# Fitting an antibody to the KH domain of ribosomal protein uS3

The surface covered by this antibody Fv was a stretch of β-sheet and its neighbouring loops on the KH type-2 domain of small ribosomal subunit protein uS3 from Saccharolobus solfataricus. Small residues and accessible backbone lay beside a tyrosine, with charged side chains and the end of the target chain nearby. All structures and changes in binding described here came from computation, not measurement.

Target sequence: IDEYLAKQYYNAEYAGVEVLKTPIGTRVIIYAGRPSMIIGRGGRNIKQLAQIFEKVFGLENPQITITNVE

Starting antibody: VH: QVQLVQSGAEVKKPGASVKVSCKASGYNVMKRFIHWVRQAPGQGLEWMGRILLKNGYTKYAPRLQDRVTMTRDTSTSTVYMELSSLRSEDTAVYYCARLPSKGKAYWGQGTTVTVSS VL: DVVMTQSPLSLPVTLGQPASISCKSSQSLLDDDGINRLNWFQQRPGQSPRRLIYWASKRDSGVPDRFSGSGSGTDFTLKISRVEAEDVGVYYCMQSYQSPRTFGQGTRLEIK

Modelled complex:
């Protein structure tokens, strides 16, 4: 997951990911200096990313949070 | 108030390593990149890389990535830059800095590293 | 790497007169958010650098309003409306559009 995000969002000042299993699924916290480049217009990139995490990486019910770092 | 305080000057021989520290204080230091920038005598500025204090995530300048390592100690809010296989061309003042996209930027006082035989 | 080219490299100026420094990048610094990722720094003799401008035109906190930045894409300018004795030093542009961050060569401002 980290390698995928680092390659995909290198221009977003990507600064790592935390993946935490929860009772209802998976919490994914992404650290980035340019969070809008990961979120996308209307959150469309987030929706696509959740599908990739679920379908490609097998994460259960992924809930994505983008944390701004400056 | 935000402050970046660096360790003292170093004199090294070629082939050695140097490790410079930068202690950050002030609000919200954990979610800030700390950058390292160096300046050879009479020369301009060169960006070396950055580290996130919270998780230790690093990004290095490609020209230096084989020789530079940045680490941090969260308990003391301190970052470290280590440069190995030192050459005379590495003689420079080394700065740590907080360079947010917007808002105020802060620089350490600089650390002179001299590499001489 | 993005190459940053400053001109002039040496800028003698009479006190109280305006000064202008050019910075050109080898590629556009305008990102998808419409932000030009260009910064200006001042380094007074014997001191650490100090940021003057971010986002091409926004002054950093505590920077006097005689400093202004302009430009977009690949061409940027730093202006000092009335040069004061304390403005002596070297001025650098830096792009923060992509890694590695890169600086211009510097412009030495001197009082003649």
């Amino acid at each position: 997951i980290d390698e995928y995000l680092a390659k995909q969002y290198y221009n977003a000042e990507y600064a790592g990911v935390e993946v935490l299993k929860t009772p209802i699924g998976t919490r994914v916290i992404i650290y980035a200096g340019r969070p809008s480049m990961i979120i996308g217009r209307g959150g469309r990139n987030i929706k696509q990313l959740a599908q990739i995490f679920e379908k490609v990486f097998g994460l259960e019910n992924p809930q994505i949070t983008i944390t701004n770092v400056e | 108030q935000v402050q970046l305080v660096q360790s003292g000057a170093e004199v090294k021989k070629p082939g050695a390593s140097v490790k410079v520290s930068c202690k950050a204080s002030g609000y919200n230091v954990m979610k800030r990149f700390i950058h390292w920038v160096r300046q050879a005598p009479g020369q301009g500025l060169e960006w070396m890389g950055r580290i996130l204090l919270k998780n230790g995530y690093t990004k290095y300048a490609p020209r230096l990535q084989d020789r530079v390592t940045m680490t941090r100690d969260t308990s003391t809010s301190t970052v470290y830059m280590e440069l190995s296989s030192l050459r005379s061309e590495d003689t420079a003042v080394y700065y740590c800095a907080r360079l947010p996209s917007k808002g105020k930027a802060y620089w350490g006082q600089g650390t002179t590293v001299t590499v001489s035989s | 790497d993005v190459v940053m080219t400053q001109s002039p490299l040496s800028l003698p100026v009479t006190l109280g007169q305006p000064a202008s420094i050019s910075c050109k990048s080898s590629q556009s610094l305008l990102d998808d958010d419409g932000i030009n990722r260009l910064n200006w720094f001042q380094q007074r003799p014997g001191q650490s650098p100090r940021r003057l401008i971010y986002w091409a035109s926004k002054r950093d906190s505590g920077v006097p309003d005689r400093f202004s930045g302009s430009g977009s894409g690949t061409d940027f300018t730093l202006k000092i409306s009335r040069v004061e004795a304390e403005d002596v030093g070297v001025y650098y542009c830096m792009q923060s559009y992509q890694s590695p961050r890169t600086f211009g060569q510097g412009t030495r401002l001197e009082i003649k």

Numbering is sequential along each chain rather than by an antibody scheme. Antibody residues are marked heavy or light, and unmarked residues belong to the target.

At the start, heavy Y57 lay across Y14, A15 and G16, while heavy F33 and heavy L52 met V69. Heavy K31 made a backbone hydrogen bond with E70, light R101 paired with E13, and light R37 sat near the similarly charged R34. Each variant was built on the baseline, the best design up to that point, and compared with it.

## Heavy Y57L and P100H, light R37Y and R101L

Heavy Y57L and P100H, with light R37Y and R101L, were predicted to be severely damaging. The antibody could not be placed reliably, so there were no new contacts to interpret. Losing the aromatic cover over Y14 to G16 or the salt bridge to E13 may have contributed. The starting design remained the baseline.

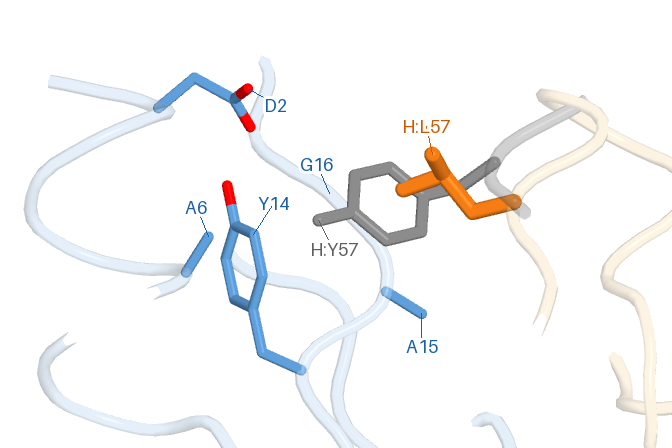
Heavy Y57L is shown near Y14, A15 and G16, with the old side chain gray, the new one orange and target residues blue. Here and below, any dashes link polar atoms that lie close in one sampled model; a bond that most other predictions lack is treated as absent in the text.

## Heavy F33L and N55L, light Y97F

The combination of heavy F33L, heavy N55L and light Y97F was predicted to be advantageous, and all three edits were carried forward. In CDR-H2, heavy N55 had hydrogen-bonded to the A15 backbone; leucine instead rested against G16, E18 and Y31. Glycine leaves room on a sheet that a nonpolar side chain can fill.

In CDR-H1, heavy F33 had touched E13, A15 and V69. The smaller leucine contacted V69 and E70 and bonded backbone to backbone with V69. Heavy R32 gained a hydrogen bond to the N68 backbone, while heavy K31 released E70, suggesting a shifted grip on the target's last residues. Light F97 kept the backbone bond to R34.

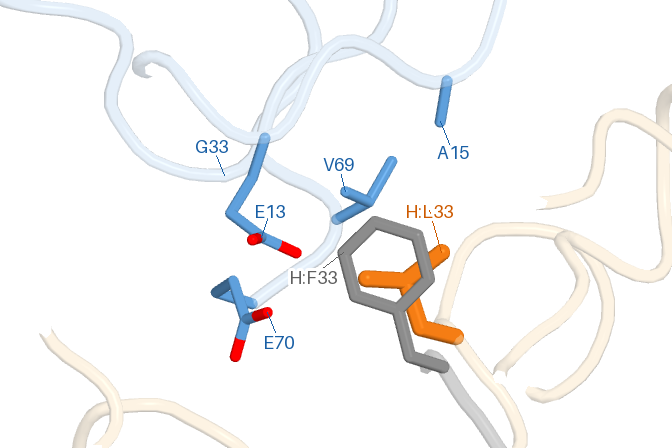
Heavy F33L is shown with E13, A15, V69 and E70.

## Heavy S101D, light R37Y and R101Y

Adding heavy S101D with light R37Y and R101Y was predicted to be strongly damaging. Heavy D101, in CDR-H3, exchanged a backbone bond to E70 for a salt bridge with R34. Light Y37 lay against R34 and M37, and light Y101 hydrogen-bonded to E13 where the arginine had paired with E70. These contacts looked reasonable, but CDR-H1 lost its bonds to N68 and V69, which may have outweighed them. None of the edits was kept.

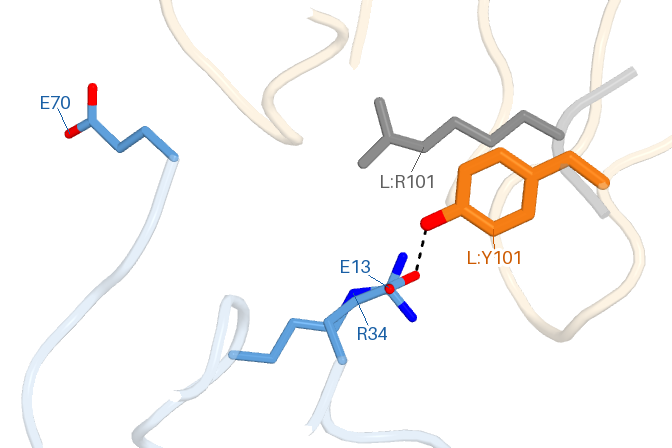
Light R101Y appears beside E13, R34 and E70.

## Heavy R50Y and S101D, light R37Y

A variant carrying heavy R50Y, heavy S101D and light R37Y was predicted to be damaging and was set aside. Heavy Y50 preserved the hydrogen bond to the Y14 backbone but gave up the salt bridge with E13. Light Y37 stayed against R34. Heavy D101 paired with R34 while approaching the negative charge of E13, and the CDR-H1 bonds to N68 and V69 disappeared again.

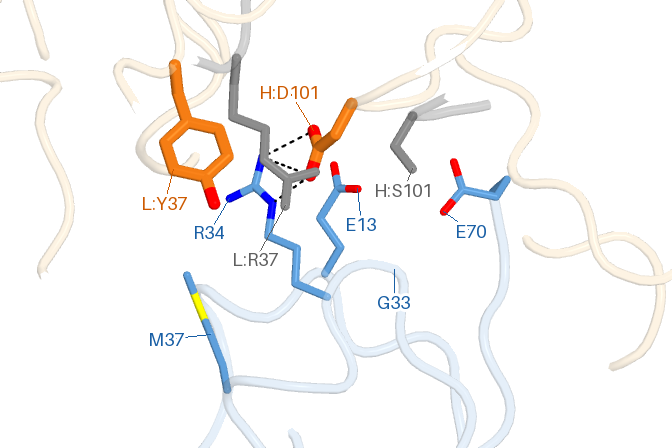
Heavy S101D and light R37Y are drawn with E13, R34, M37 and E70.

## Heavy K31E and R50Y, light R37Y

Together, heavy K31E, heavy R50Y and light R37Y were predicted to be tolerated, leaving the baseline in place. Heavy K31 had leaned on T67, whereas glutamate only grazed that strand. Heavy Y50 contacted E13 and the Y14 backbone, and light Y37 removed a positive charge beside R34. Heavy K54 gained a hydrogen bond to Y31, but light-chain bonds to S36 and R34 were lost, so gains and losses may have cancelled.

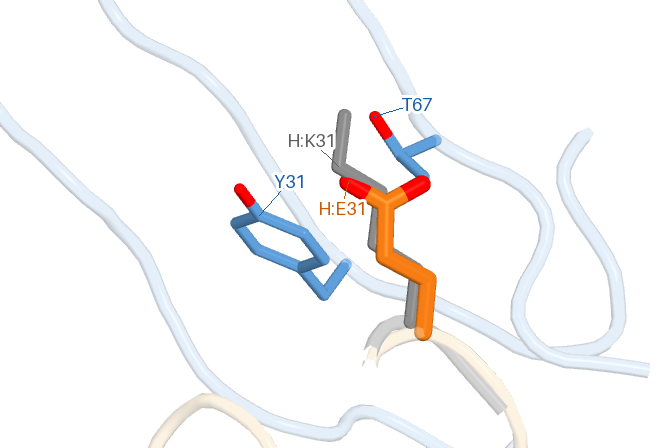
Heavy K31E is shown next to Y31 and T67.

## Heavy R50Y

Alone, heavy R50Y was predicted to be neutral and was not adopted. The ring settled against E13 in place of the salt bridge, and the hydrogen bond to the Y14 backbone survived. Positive charge therefore seemed dispensable here, at least when the replacement could both pack and hydrogen-bond.

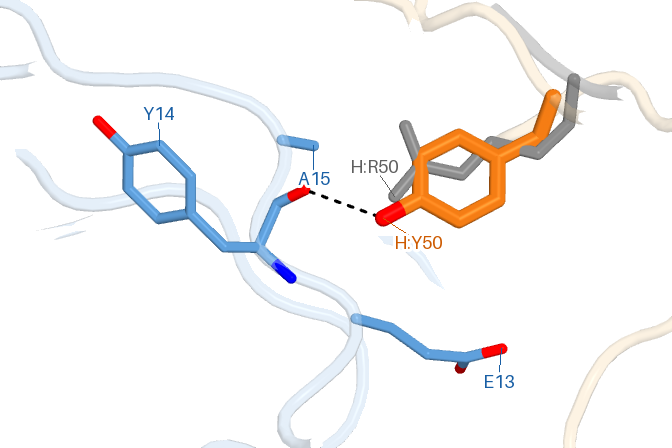
Heavy R50Y is seen with E13, Y14 and A15.

## Heavy R50Y, K59I and L99N, light S99L

Heavy R50Y, K59I and L99N with light S99L were predicted to be tolerated, without displacing the baseline. Heavy Y50 behaved as before. Heavy I59 still touched Y10 but could not make lysine's hydrogen bond to its backbone. Light L99 perhaps compensated, engaging Y10 more fully than serine and bonding through its backbone to N11. Heavy position 99 only brushed E70 with either side chain.

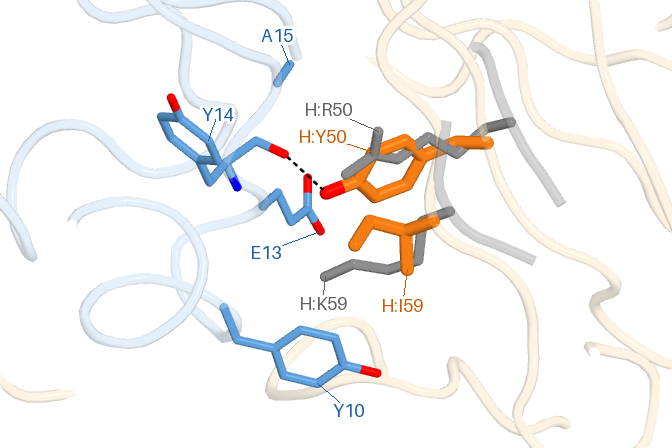
Heavy R50Y and K59I are shown alongside Y10, E13, Y14 and A15.

## Heavy L55V, light S99V and R101H

The prediction for heavy L55V with light S99V and R101H was strongly damaging, and the edits were dropped. The shorter heavy V55 retained E18 and Y31 but no longer reached G16. Light H101 lost the salt bridge to E70, light V99 found no lasting contact, and heavy R32 let go of N68 and V69. Poorer packing and lost charge pairing were both plausible causes.

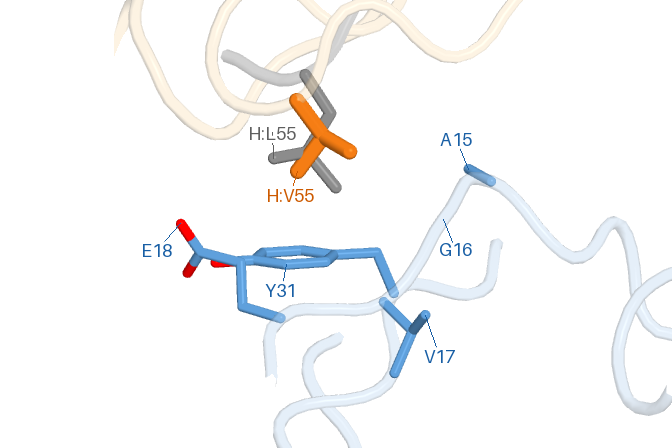
Heavy L55V is drawn with the strand from A15 to E18 and with Y31.

## Heavy S101D

By itself, heavy S101D was predicted to be strongly damaging, so the baseline kept serine. Aspartate again traded the backbone bond to E70 for a salt bridge with R34. CDR-H1 lost its bonds to N68 and V69, and heavy K31, R32 and L33 all engaged E70 instead. This edit was thus enough to rearrange a neighbouring loop's contacts in the model, apparently at a cost the salt bridge could not repay.

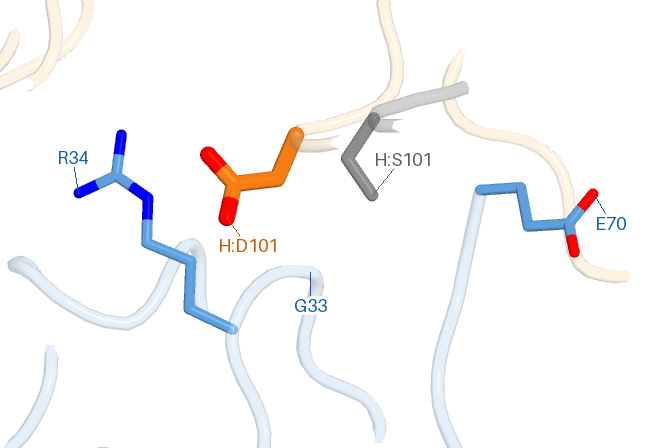
Heavy S101D appears with G33, R34 and E70.

## Heavy K54L, Y57F and K102S

Heavy K54L, Y57F and K102S were together predicted to be severely damaging and were discarded. No dependable model of the complex emerged. In the baseline, heavy K54 had rested on Y31 and heavy Y57 on Y14 to G16, while heavy K102 had no persistent target contact. Removing the tyrosine hydroxyl or either lysine could have been responsible.

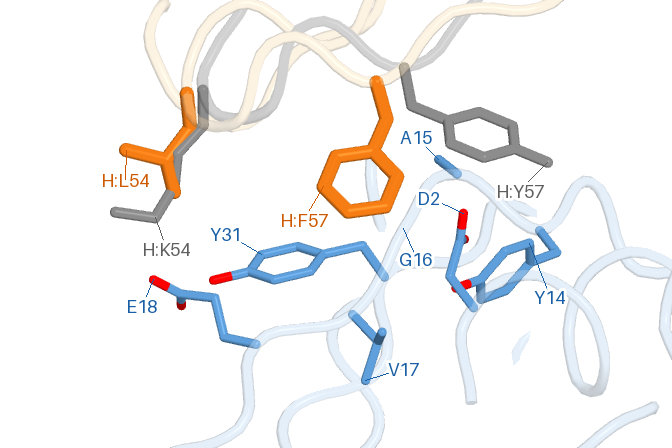
Heavy Y57F and K54L are shown with D2, Y14 to E18, and Y31.

## Heavy R32Y

The single edit heavy R32Y was predicted to be highly damaging and was not kept. Arginine had bonded to the N68 backbone and lain against V69; tyrosine scarcely reached E70. The backbone bond from heavy L33 to V69 went too, as did the salt bridge between heavy R50 and E13. A long, flexible hydrogen-bond donor seemed to suit this strand end much better than a rigid ring.

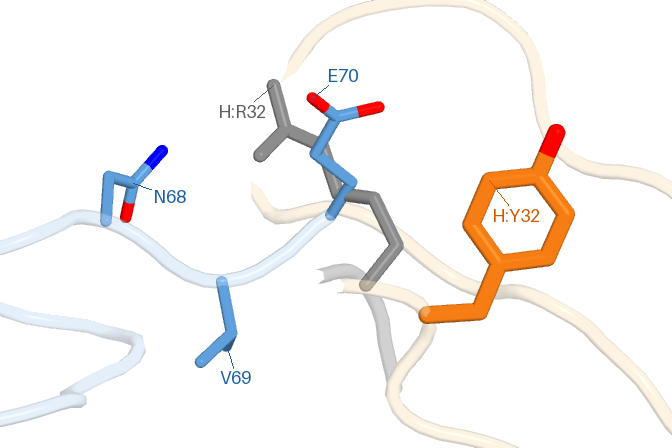
Heavy R32Y is shown beside N68, V69 and E70.

## Light F97Y

The reversion light F97Y was predicted to be neutral, and phenylalanine stayed. Both residues bonded to R34 through their backbone, which probably explained why the hydroxyl mattered so little. The earlier gain therefore seemed to have come from the heavy chain.

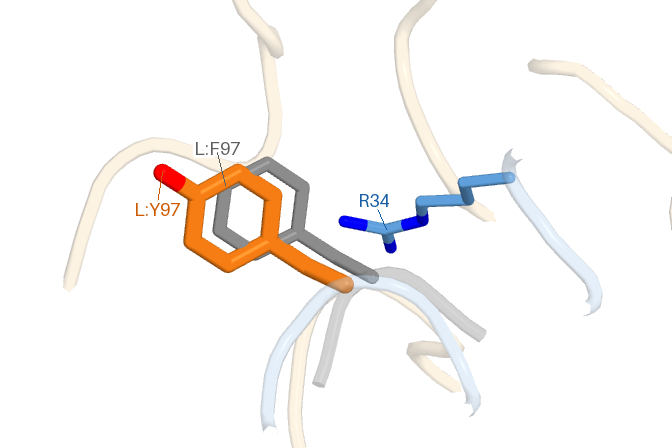
Light F97Y is drawn next to R34.

## Heavy L55N

Restoring asparagine with heavy L55N was predicted to be strongly damaging, so leucine remained. The hydrogen bond to the A15 backbone returned, but packing against G16, E18 and Y31 vanished, and CDR-H1 exchanged its bonds to N68 and V69 for contacts with E70. This isolated heavy L55 as an important contributor: covering the patch appeared more valuable than the polar contact.

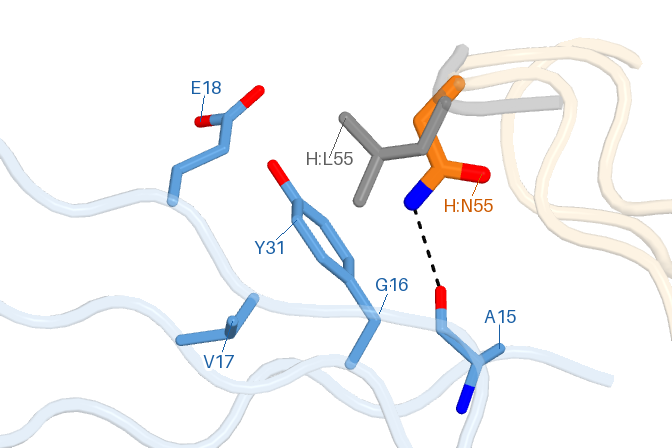
Heavy L55N is seen with A15, G16, E18 and Y31.

## Heavy L55A and Y57F, light R37Y and S96D

Combining heavy L55A and Y57F with light R37Y and S96D was predicted to be severely damaging, and the baseline stood. The modelled placement was too uncertain to interpret. Alanine would be expected to forfeit most of leucine's packing, but the other edits touched residues that had contacted Y14 to G16 and R34, so no single cause could be assigned.

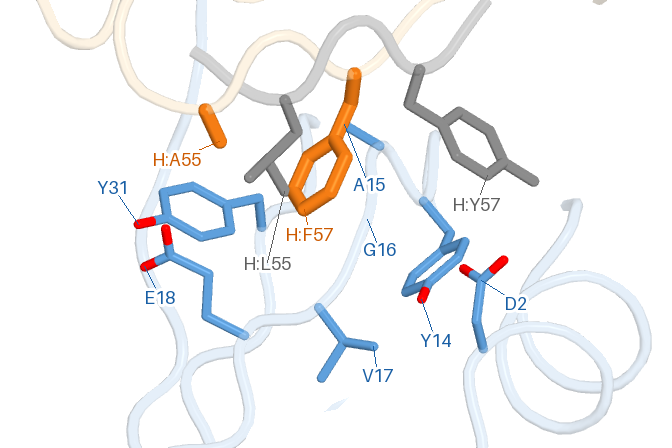
Heavy Y57F and L55A appear with D2, Y14 to E18, and Y31.

## Heavy K31E, R50Y and A105T, light R37Y

Heavy K31E, R50Y and A105T with light R37Y were predicted to be slightly advantageous, and this variant became the baseline. As before, heavy E31 largely withdrew from T67, heavy Y50 met E13 and the Y14 backbone, and light Y37 gave R34 an uncharged neighbour. Light D33 swapped its hydrogen bond to S36 for a salt bridge with R41.

Only heavy A105T distinguished this variant from the tolerated set of three edits seen earlier. Neither alanine nor threonine held a contact with the target, so any effect was presumably indirect.

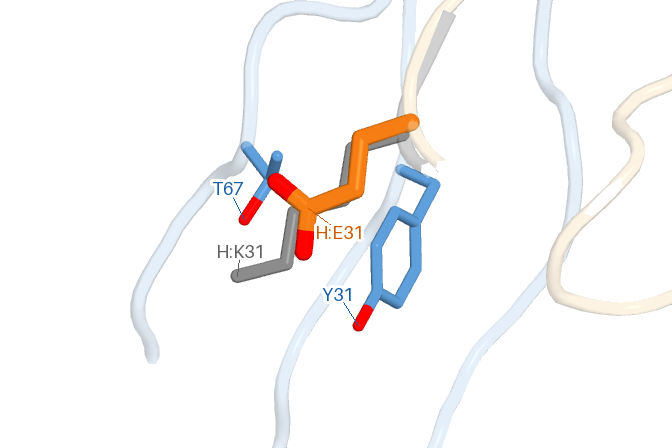
Heavy K31E is drawn with Y31 and T67.

## Light R101Y

On the new baseline, light R101Y was predicted to be tolerated, though it was not carried forward. Salt bridges to E13 and E70 gave way to packing and a hydrogen bond with E13, while heavy P100 and S101 picked up E70. Arginine seemed replaceable here, perhaps because both glutamates still had partners.

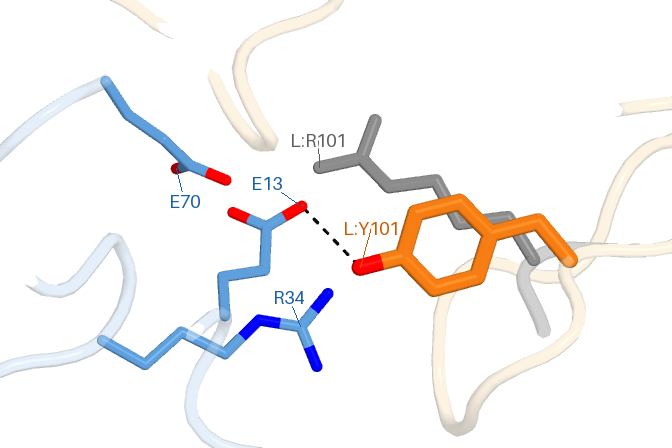
Light R101Y is shown among E13, R34 and E70.

## Heavy S101D

Introduced into this baseline, heavy S101D was predicted to be slightly advantageous and was kept. Serine now only skimmed E70, leaving little to lose. Aspartate formed the salt bridge with R34 and a backbone bond to E70, despite lying near the negative charges of E13 and E70.

This time CDR-H1 held on to N68 and V69. The damaging variant with heavy R50Y, heavy S101D and light R37Y had lacked only heavy K31E and A105T, suggesting that one or both allowed the aspartate to fit.

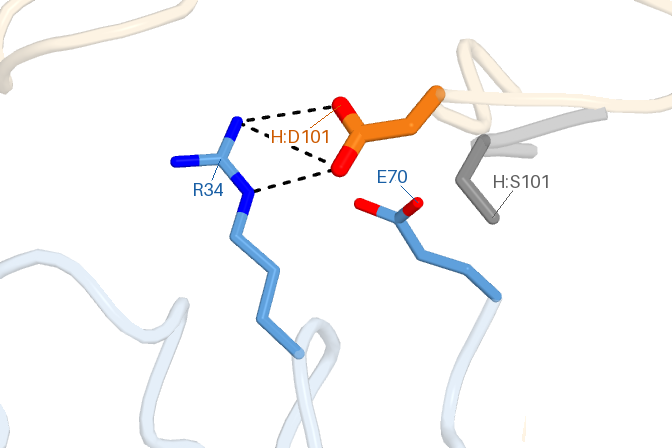
Heavy S101D is shown with R34 and E70.

## The resulting design

That last variant was the best overall. It carried heavy K31E, F33L, R50Y, N55L, S101D and A105T, with light R37Y and Y97F. Together these were predicted to be highly advantageous over the start, although confidence in the modelled interface was only moderate.

Final antibody: VH: QVQLVQSGAEVKKPGASVKVSCKASGYNVMERLIHWVRQAPGQGLEWMGYILLKLGYTKYAPRLQDRVTMTRDTSTSTVYMELSSLRSEDTAVYYCARLPDKGKTYWGQGTTVTVSS VL: DVVMTQSPLSLPVTLGQPASISCKSSQSLLDDDGINYLNWFQQRPGQSPRRLIYWASKRDSGVPDRFSGSGSGTDFTLKISRVEAEDVGVYYCMQSFQSPRTFGQGTRLEIK

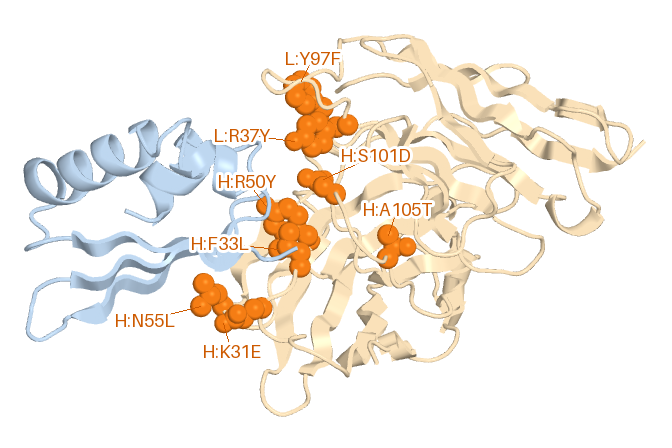
The whole final complex is shown with the target pale blue, the antibody pale orange and side chains that differ from the start as orange spheres.

## What this target wants from a binder

The predictions most clearly favored leucine at heavy 55, covering G16, E18 and Y31, and arginine at heavy 32, reaching the N68 backbone. Heavy L33 accompanied these with a backbone bond to V69, though it was never tested alone. Tyrosine at heavy 57 seemed worth preserving: every variant that changed it lost a reliable placement, but always with other edits present.

Around E13, the predictions accepted arginine or tyrosine at heavy 50 and, in a later baseline, at light 101. Beside R34 they accepted tyrosine at light 37 and either aromatic residue tried at light 97. Aspartate at heavy 101 was favored only slightly, and only where CDR-H1 kept its grip.

They argued against a shorter or polar residue at heavy 55, tyrosine at heavy 32, and a new salt bridge gained at the expense of the hydrogen bonds to the N68 and V69 backbone.